# A nanobody against the helical face of LYR motif-containing protein 9

A tryptophan stands out on one helix of LYR motif-containing protein 9 from Echeneis naucrates, the target here. Around it lie nonpolar side chains, an aspartate and arginines. All structures and outcomes are computed rather than measured, so read every effect on binding as a prediction.

Target sequence: MSPLAGAQLIHTPVQLYRYLLRCCKLLPTPAMQHHYRHAIRQGYRSHSDEDDPERIQMIIQRAITDADWILDKVRMTSI

Starting nanobody: QVQLVESGGGLVQAGGSLRLSCAASGFDLSLYRVYWYRQAPGKEREWVAAIGSFLLVTEYADSVKGRFTISRDNAKNTVYLQMNSLKPEDTAVYYCYVDSDDGYWGQGTQVTVSA

Backbone model:
């Protein structure tokens, strides 16, 4: 599930942005943090035209699972 | 009807290249993280590469880093695996997998790399 507390409280794009930035700070190198910060910006740009509330919620949930996946890979890649 | 179809496999000499495609129908692939796995004869299925949905981050198994590139074209509802500098040990059936609630696998495409 999510690696950080408060993931189930995320319901808006602004809340998601804050959450993704918190996840980014947990990455072990500055290079990884820069890469994922760029990925965050690209994700928001690619969905900037989305106005369907149901699709916005799906995108938020998928972004949370992406962040969890990335953190899990960094921490526990051998499992 | 939900379906994933891999294509682009074949026979290639060592050092050659192939591009695999994983085309989805019946659902929007852009919402999902997509994985490539492979299974060689007599071995367990192993992860090869992954690409995120919202965070378009790519990850690779150590054995393929620098040689394989995963990408997606959401307009075509398709994910690709560009395989360069192929080796005989890359010989396997390659599968795409969509990380959805139900989990969907493709049928697989055979890649054979001759020495």
């Amino acid at each position: 599930m999510s690696p950080l507390a408060g993931a189930q409280l995320i319901h808006t794009p602004v809340q998601l942005y804050r959450y993704l930035l918190r996840c980014c700070k947990l990455l072990p190198t500055p290079a990884m943090q820069h890469h994922y910060r760029h990925a965050i910006r690209q994700g928001y740009r690619s969905h900037s035209d989305e106005d369907d509330p149901e699709r916005i919620q799906m995108i938020i949930q998928r972004a949370i699972t992406d962040a969890d996946w990335i953190l899990d890979k960094v921490r526990m890649t051998s499992i | 009807q939900v379906q994933l179809v891999e294509s682009g496999g074949g026979l290639v000499q060592a050092g050659g290249s192939l591009r695999l495609s994983c085309a989805a129908s019946g659902f929007d692939l852009s919402l999902y993280r997509v994985y490539w796995y492979r299974q060689a004869p007599g071995k367990e299925r192993e992860w090869v590469a992954a690409i995120g949905s919202f965070l378009l981050v790519t990850e690779y198994a150590d054995s393929v880093k620098g040689r394989f590139t995963i990408s997606r074209d959401n307009a075509k509802n398709t994910v690709y695996l560009q395989m360069n500098s192929l080796k005989p040990e890359d010989t396997a059936v390659y599968y795409c997998y969509v990380d959805s609630d139900d989990g969907y696998w493709g049928q697989g495409t055979q890649v054979t790399v001759s020495a």

Numbering is sequential along each chain, not an antibody scheme. Every replacement is in the binder, and each trial is compared with the parent sequence, the best design up to that point.

## The CDR2 tip

In trial 1, p.Phe54Asp leaves the binder's predicted hold on the target far looser. Phe54 lies among target Leu20, Gly43, Tyr44, His47, Ile59 and Ala63, whereas the aspartate variant has no reliable pose. Putting a small, charged group in this largely nonpolar pocket is probably costly.

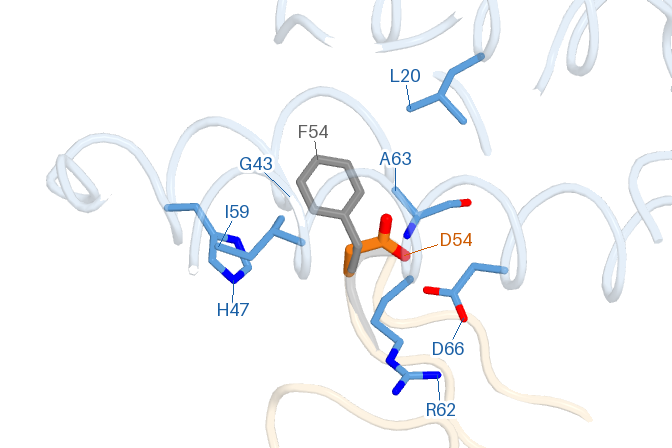
p.Phe54Asp overlaid on the parent's pose near target Leu20, His47 and Ile59, with the old side chain gray, the new one orange and target residues blue. Dashes in these pictures mark polar contacts in a single prediction; some don't hold up in repeat predictions, and the text doesn't count them.

With p.Gly52Lys, p.Phe54Gln and p.Leu55Ile in trial 2, the binder is predicted to grip much worse. In the parent, Gly52 grazes target Asp66 and Trp69, and Leu55 rests against a patch including target Ala39, Ile40 and Ile70. The variant cannot be placed confidently. Losing the Phe54 ring is a plausible cause, but the three effects are inseparable.

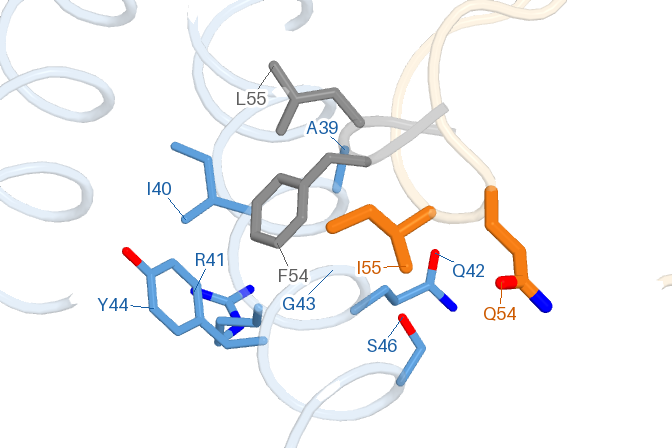
p.Phe54Gln and p.Leu55Ile overlaid on the parent's pose near target Ala39, Ile40, Gly43 and Tyr44.

## CDR1 beside target Arg62

For the p.Tyr32Trp variant of trial 3, we'd expect stronger binding than the parent's. Both rings lie against target Arg62, and the broader indole may cover the arginine better. Binder Glu59 also gains contact with target Lys73. This variant becomes the parent sequence.

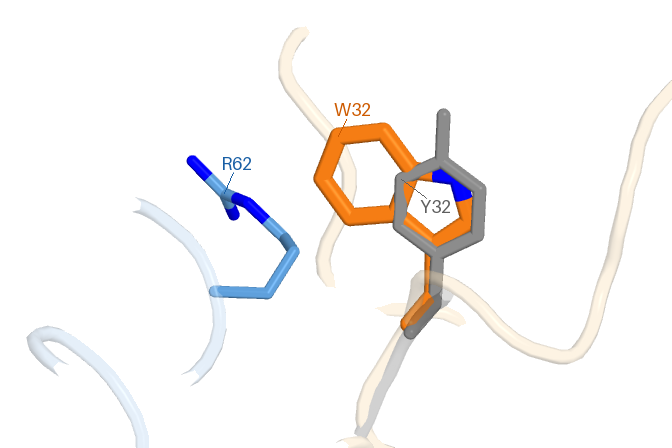
p.Tyr32Trp beside target Arg62.

## The surface around target Trp69 and Ile70

The short version for p.Gly52Val, trial 4: likely worse binding. Valine meets target Asp66, Trp69 and Ile70, where glycine hardly reaches the surface, and binder Tyr35 gains a hydrogen bond to that tryptophan. However, binder Leu55 loses its backbone hydrogen bond to target Asp66 and its packing there and on Ala67. The added bulk seems to shift the loop at a net cost in this setting.

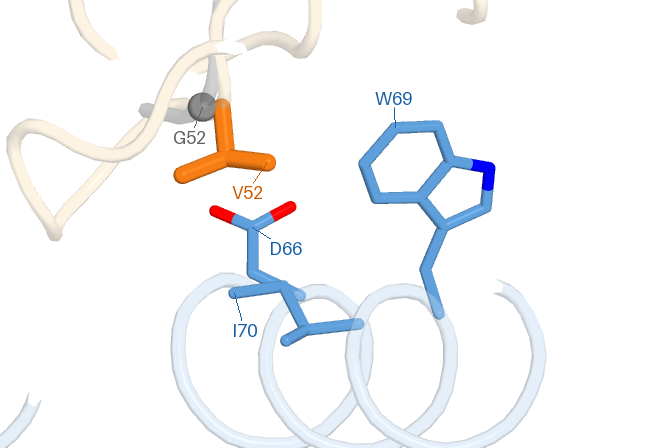
p.Gly52Val with target Asp66, Trp69 and Ile70.

Looking at p.Gly52Val, p.Val57Leu and p.Asp102Arg in trial 5, the predicted binding verdict is unfavorable. Val57 touches target Ile70, while leucine also reaches target His35, Tyr36 and Ala39. Val52 packs as in trial 4, and binder Leu55 again loses its hydrogen bond. Position 102, in CDR3, makes no lasting contact with either side chain. Together, the replacements do not beat the parent.

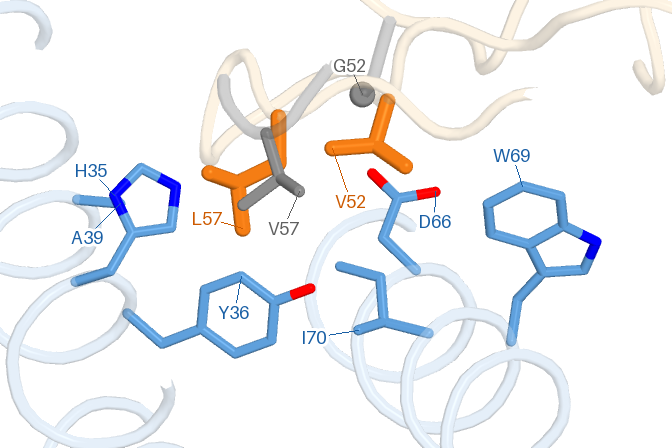
p.Val57Leu and p.Gly52Val with target His35, Tyr36, Ala39, Trp69 and Ile70.

In trial 6, p.Gly52Val, p.Val57Leu and p.Glu59Tyr leave the modelled hold far tighter. Binder Glu59 lies against target Trp69 and Lys73, whereas tyrosine lies against Trp69 and Ile70, a surface that should suit a ring better than a carboxylate. Val52 sits alongside, Leu57 covers target His35, Tyr36 and Ala39, and binder Tyr35 packs and hydrogen bonds with target Trp69. This apparently outweighs the lost backbone bonds from binder Phe54 and Leu55 to target Asp66. All three replacements enter the parent sequence.

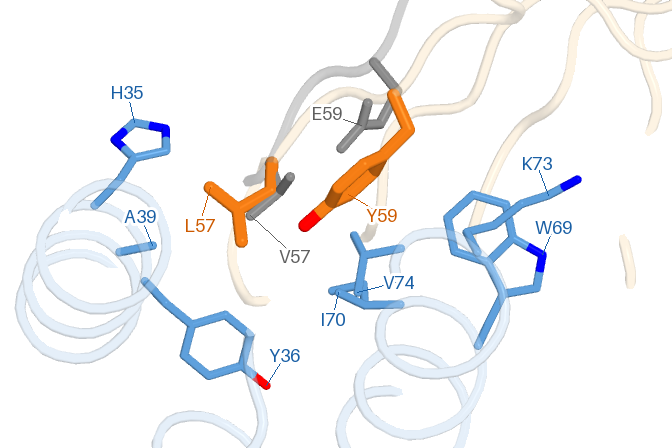
p.Val57Leu and p.Glu59Tyr with target His35, Tyr36, Ala39, Trp69 and Ile70.

With p.Tyr59Glu in trial 7, the predicted grip is much worse. Glutamate still touches target Trp69 and hydrogen bonds to target Tyr36, but loses target Ile70. This reversal isolates binder Tyr59 as a major contributor, probably through nonpolar packing that the hydrogen bond cannot replace.

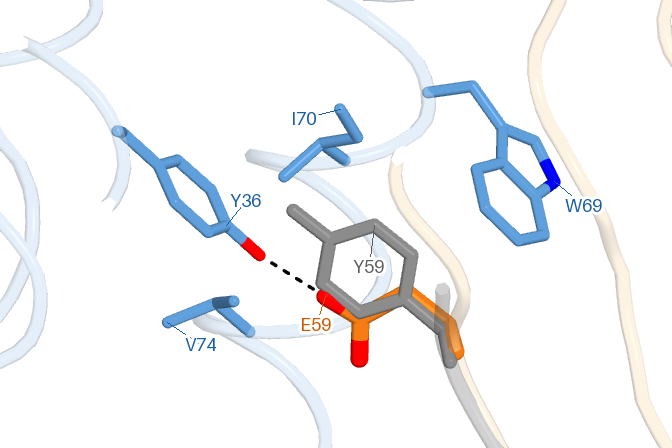
p.Tyr59Glu with target Tyr36, Trp69 and Ile70.

For trial 8, combining p.Arg33Tyr, p.Phe54His and p.Tyr59Ile, we'd expect far weaker binding. Arg33 forms a salt bridge with target Asp66, bonds to the target Thr65 backbone and leans on target Trp69. The variant removes that charge, makes the pocket ring more polar and takes away the Tyr59 ring. No dependable pose emerges, and no single replacement can be blamed.

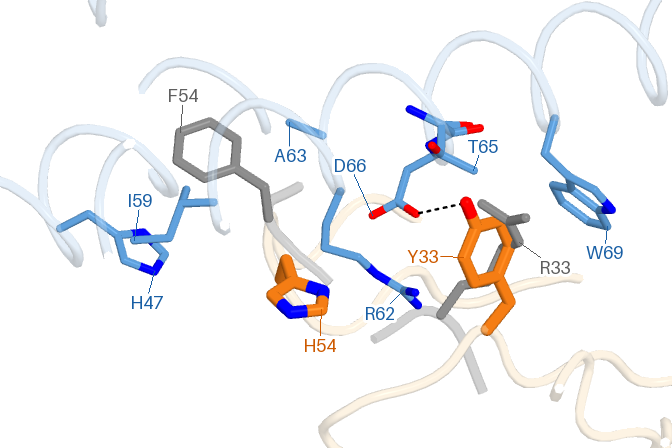
p.Phe54His and p.Arg33Tyr with target His47, Ile59, Thr65, Asp66 and Trp69.

## The helix carrying target Tyr36 and Ala39

The short version for p.Leu55Gln, trial 9: likely much worse binding. Leucine now contacts target Tyr36, Ala39 and Ile40. Glutamine keeps only Tyr36, adding a hydrogen bond to it, while binder Phe54 regains its backbone bond to target Asp66. Covering the nonpolar patch appears to be worth more than these polar gains.

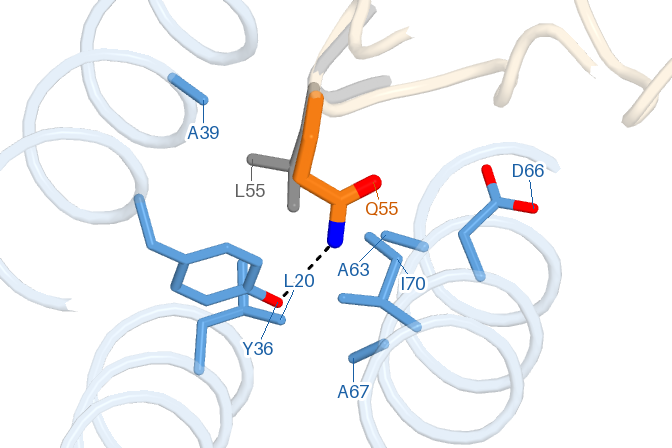
p.Leu55Gln with target Leu20, Tyr36, Ala39 and Ile70.

Looking at p.Leu57Phe in trial 10, the computed binding verdict is strongly unfavorable. Leucine fits against target His35, Tyr36 and Ala39, but the phenylalanine variant finds no convincing pose. The rigid ring may be too large for this space.

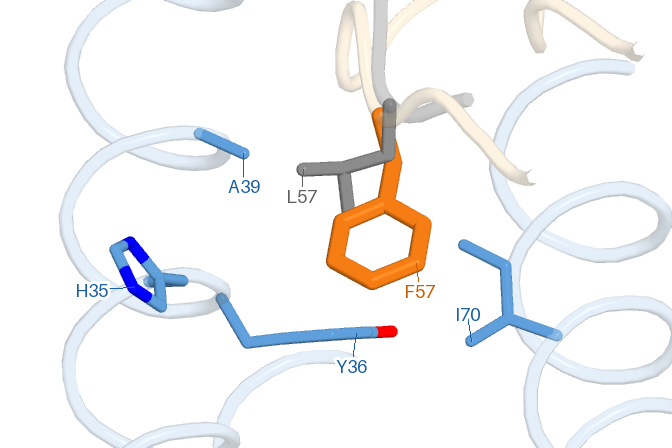
p.Leu57Phe with target His35, Tyr36, Ala39 and Ile70.

In trial 11, p.Leu57Ala leaves the predicted hold far looser. Alanine keeps none of leucine's steady contacts, presumably because it is too short. With trial 10, this suggests that position 57 needs the right size and shape as well as nonpolar character.

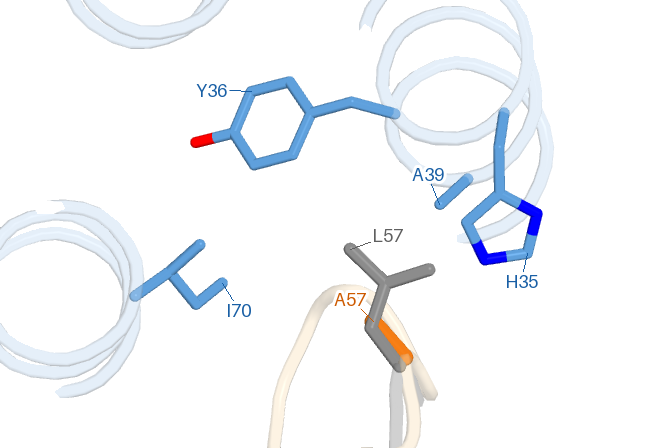
p.Leu57Ala with target His35, Tyr36, Ala39 and Ile70.

## Target Asp66 and the neighboring surface

With p.Arg33Glu in trial 12, the binder is expected to grip much worse. The replacement removes the salt bridge to target Asp66 and would set one negative charge against another. That likely explains why the variant has no trustworthy pose.

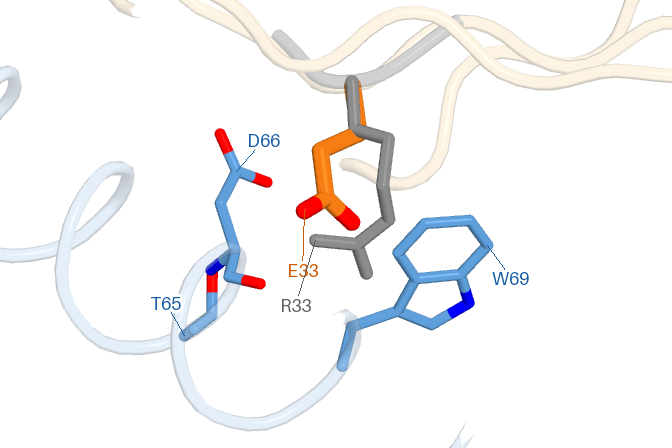
p.Arg33Glu overlaid on the parent's pose near target Thr65, Asp66 and Trp69.

For trial 13, with p.Trp32Tyr, p.Leu57Val and p.Tyr59Glu, we'd expect binding far weaker than the parent's. Tyr32 still meets target Arg62. Val57 touches target Tyr36 and Ile70 but misses His35 and Ala39, and binder Glu59 retains only target Trp69. The Phe54 backbone bond returns without rescuing the design. The result agrees with trials 3 and 7, though it does not isolate Val57.

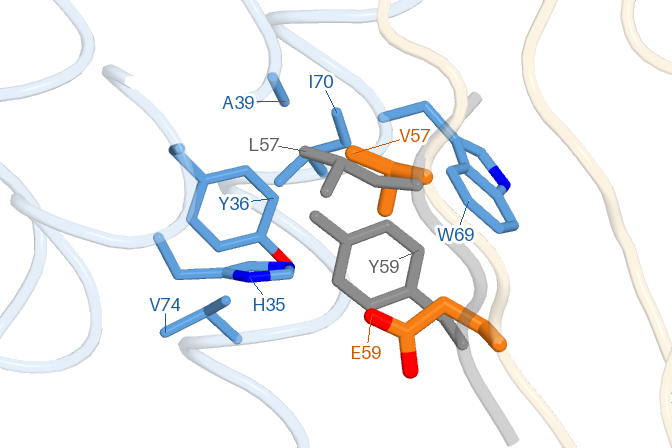
p.Leu57Val and p.Tyr59Glu with target His35, Tyr36, Ala39, Trp69 and Ile70.

## Positions in and around CDR1 and CDR2

The short version for p.Leu56Ser, trial 14: likely better binding. Neither side chain contacts the target consistently, so contacts do not explain the gain. A small polar residue may simply suit this part of CDR2. Ser56 is carried into the parent sequence.

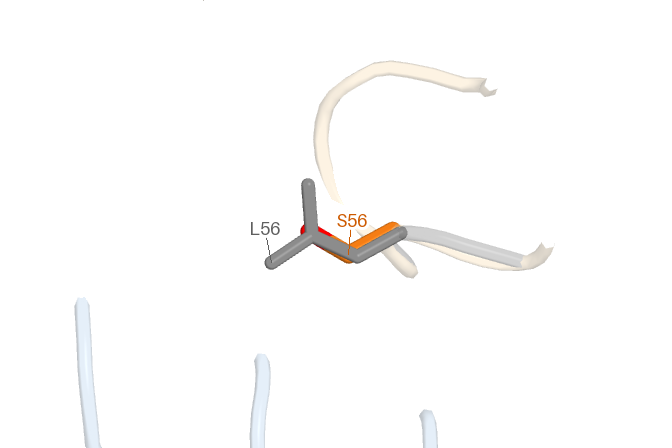
p.Leu56Ser, with no target residue close enough to be drawn.

Looking at p.Tyr35Val in trial 15, the predicted verdict on binding is strongly unfavorable. Valine still touches target Trp69 but cannot make tyrosine's hydrogen bond. Binder Val52 loses that tryptophan too, and the salt bridge from binder Asp28 to target Arg55 disappears. Binder Trp47 gains contact with target Trp69 and binder Arg33 bonds to the target Thr65 backbone, without compensating. Tyr35 probably helps seat the wider interface.

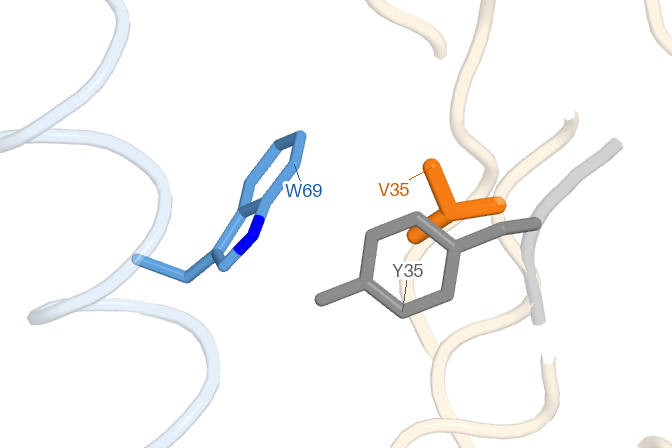
p.Tyr35Val beside target Trp69.

In trial 16, p.Leu29Phe, p.Val52Gly and p.Leu57Val leave the modelled hold far looser. Position 29 has no stable contact before or after. Gly52 gives up valine's packing, and Val57 touches target His35 and Ile70 but misses Tyr36 and Ala39. Binder Phe54 and Leu55 recover their backbone bonds to target Asp66, yet binder Tyr35, Trp47 and Tyr59 lose packing on target Trp69, Lys73 and Ile70, respectively. The packing seems to matter more, although each replacement's share is unknown.

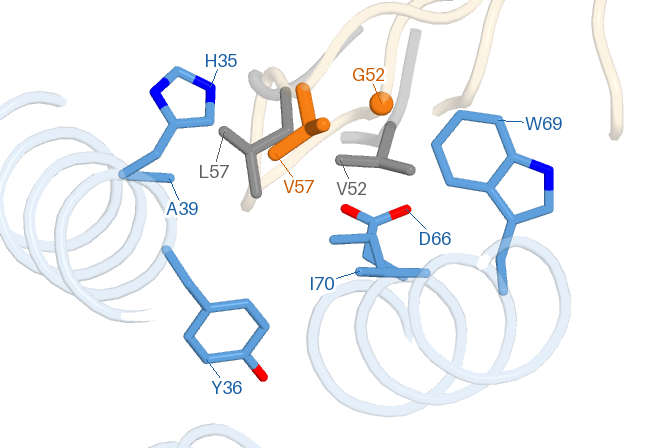
p.Leu57Val and p.Val52Gly with target His35, Tyr36, Ala39, Asp66, Trp69 and Ile70.

With p.Phe54Val in trial 17, the predicted grip is much worse, and no pose is credible. Valine is nonpolar but probably too small to span the pocket from target Leu20 to Ile59 as phenylalanine does. Hydrophobicity alone appears insufficient here.

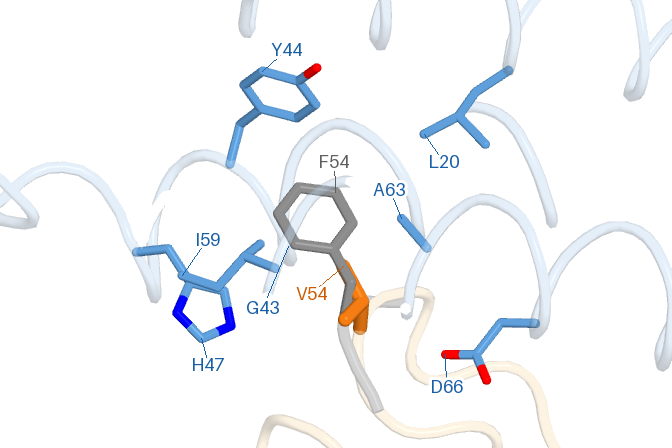
p.Phe54Val with target Leu20, Gly43, Tyr44, His47, Ile59 and Ala63.

## What the target wants from a binder

The best design comes from trial 14 and carries p.Tyr32Trp, p.Gly52Val, p.Leu56Ser, p.Val57Leu and p.Glu59Tyr. It has a confidently modelled interface and is predicted to bind far better than the starting nanobody.

Final sequence: QVQLVESGGGLVQAGGSLRLSCAASGFDLSLWRVYWYRQAPGKEREWVAAIVSFLSLTYYADSVKGRFTISRDNAKNTVYLQMNSLKPEDTAVYYCYVDSDDGYWGQGTQVTVSA

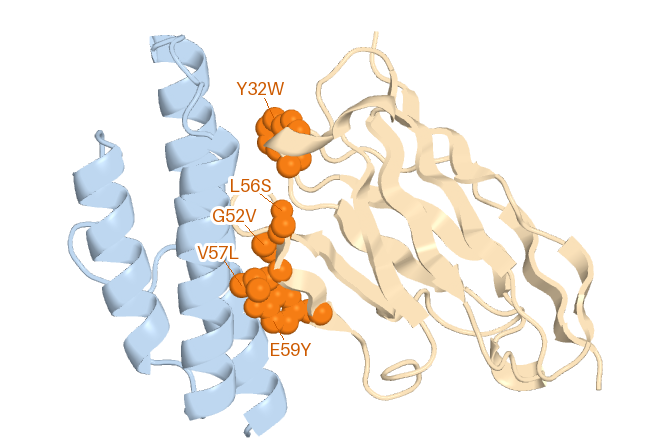
The final complex, with the target pale blue, the binder pale orange and side chains that differ from the start as orange spheres.

The predictions favor a nonpolar CDR2 surface: phenylalanine at binder position 54 for the pocket, and leucines at 55 and 57 against the helix carrying target Tyr36 and Ala39. Around target Trp69 they favor tyrosines at binder positions 35 and 59. Binder Val52 belongs to the best combination but is unfavorable when added alone.

They also favor binder Arg33 opposite target Asp66, Trp32 against target Arg62, and serine over leucine at position 56. Binder Ser53 hydrogen bonds to target Asp66 and binder Asp28 pairs with target Arg55, though neither is varied.

The models argue against small or polar residues at binder position 54, glutamine at 55, alanine or phenylalanine at 57, valine at 35, and glutamate at 33 or 59. Above all, they discourage trading well-fitted nonpolar packing for an extra hydrogen bond.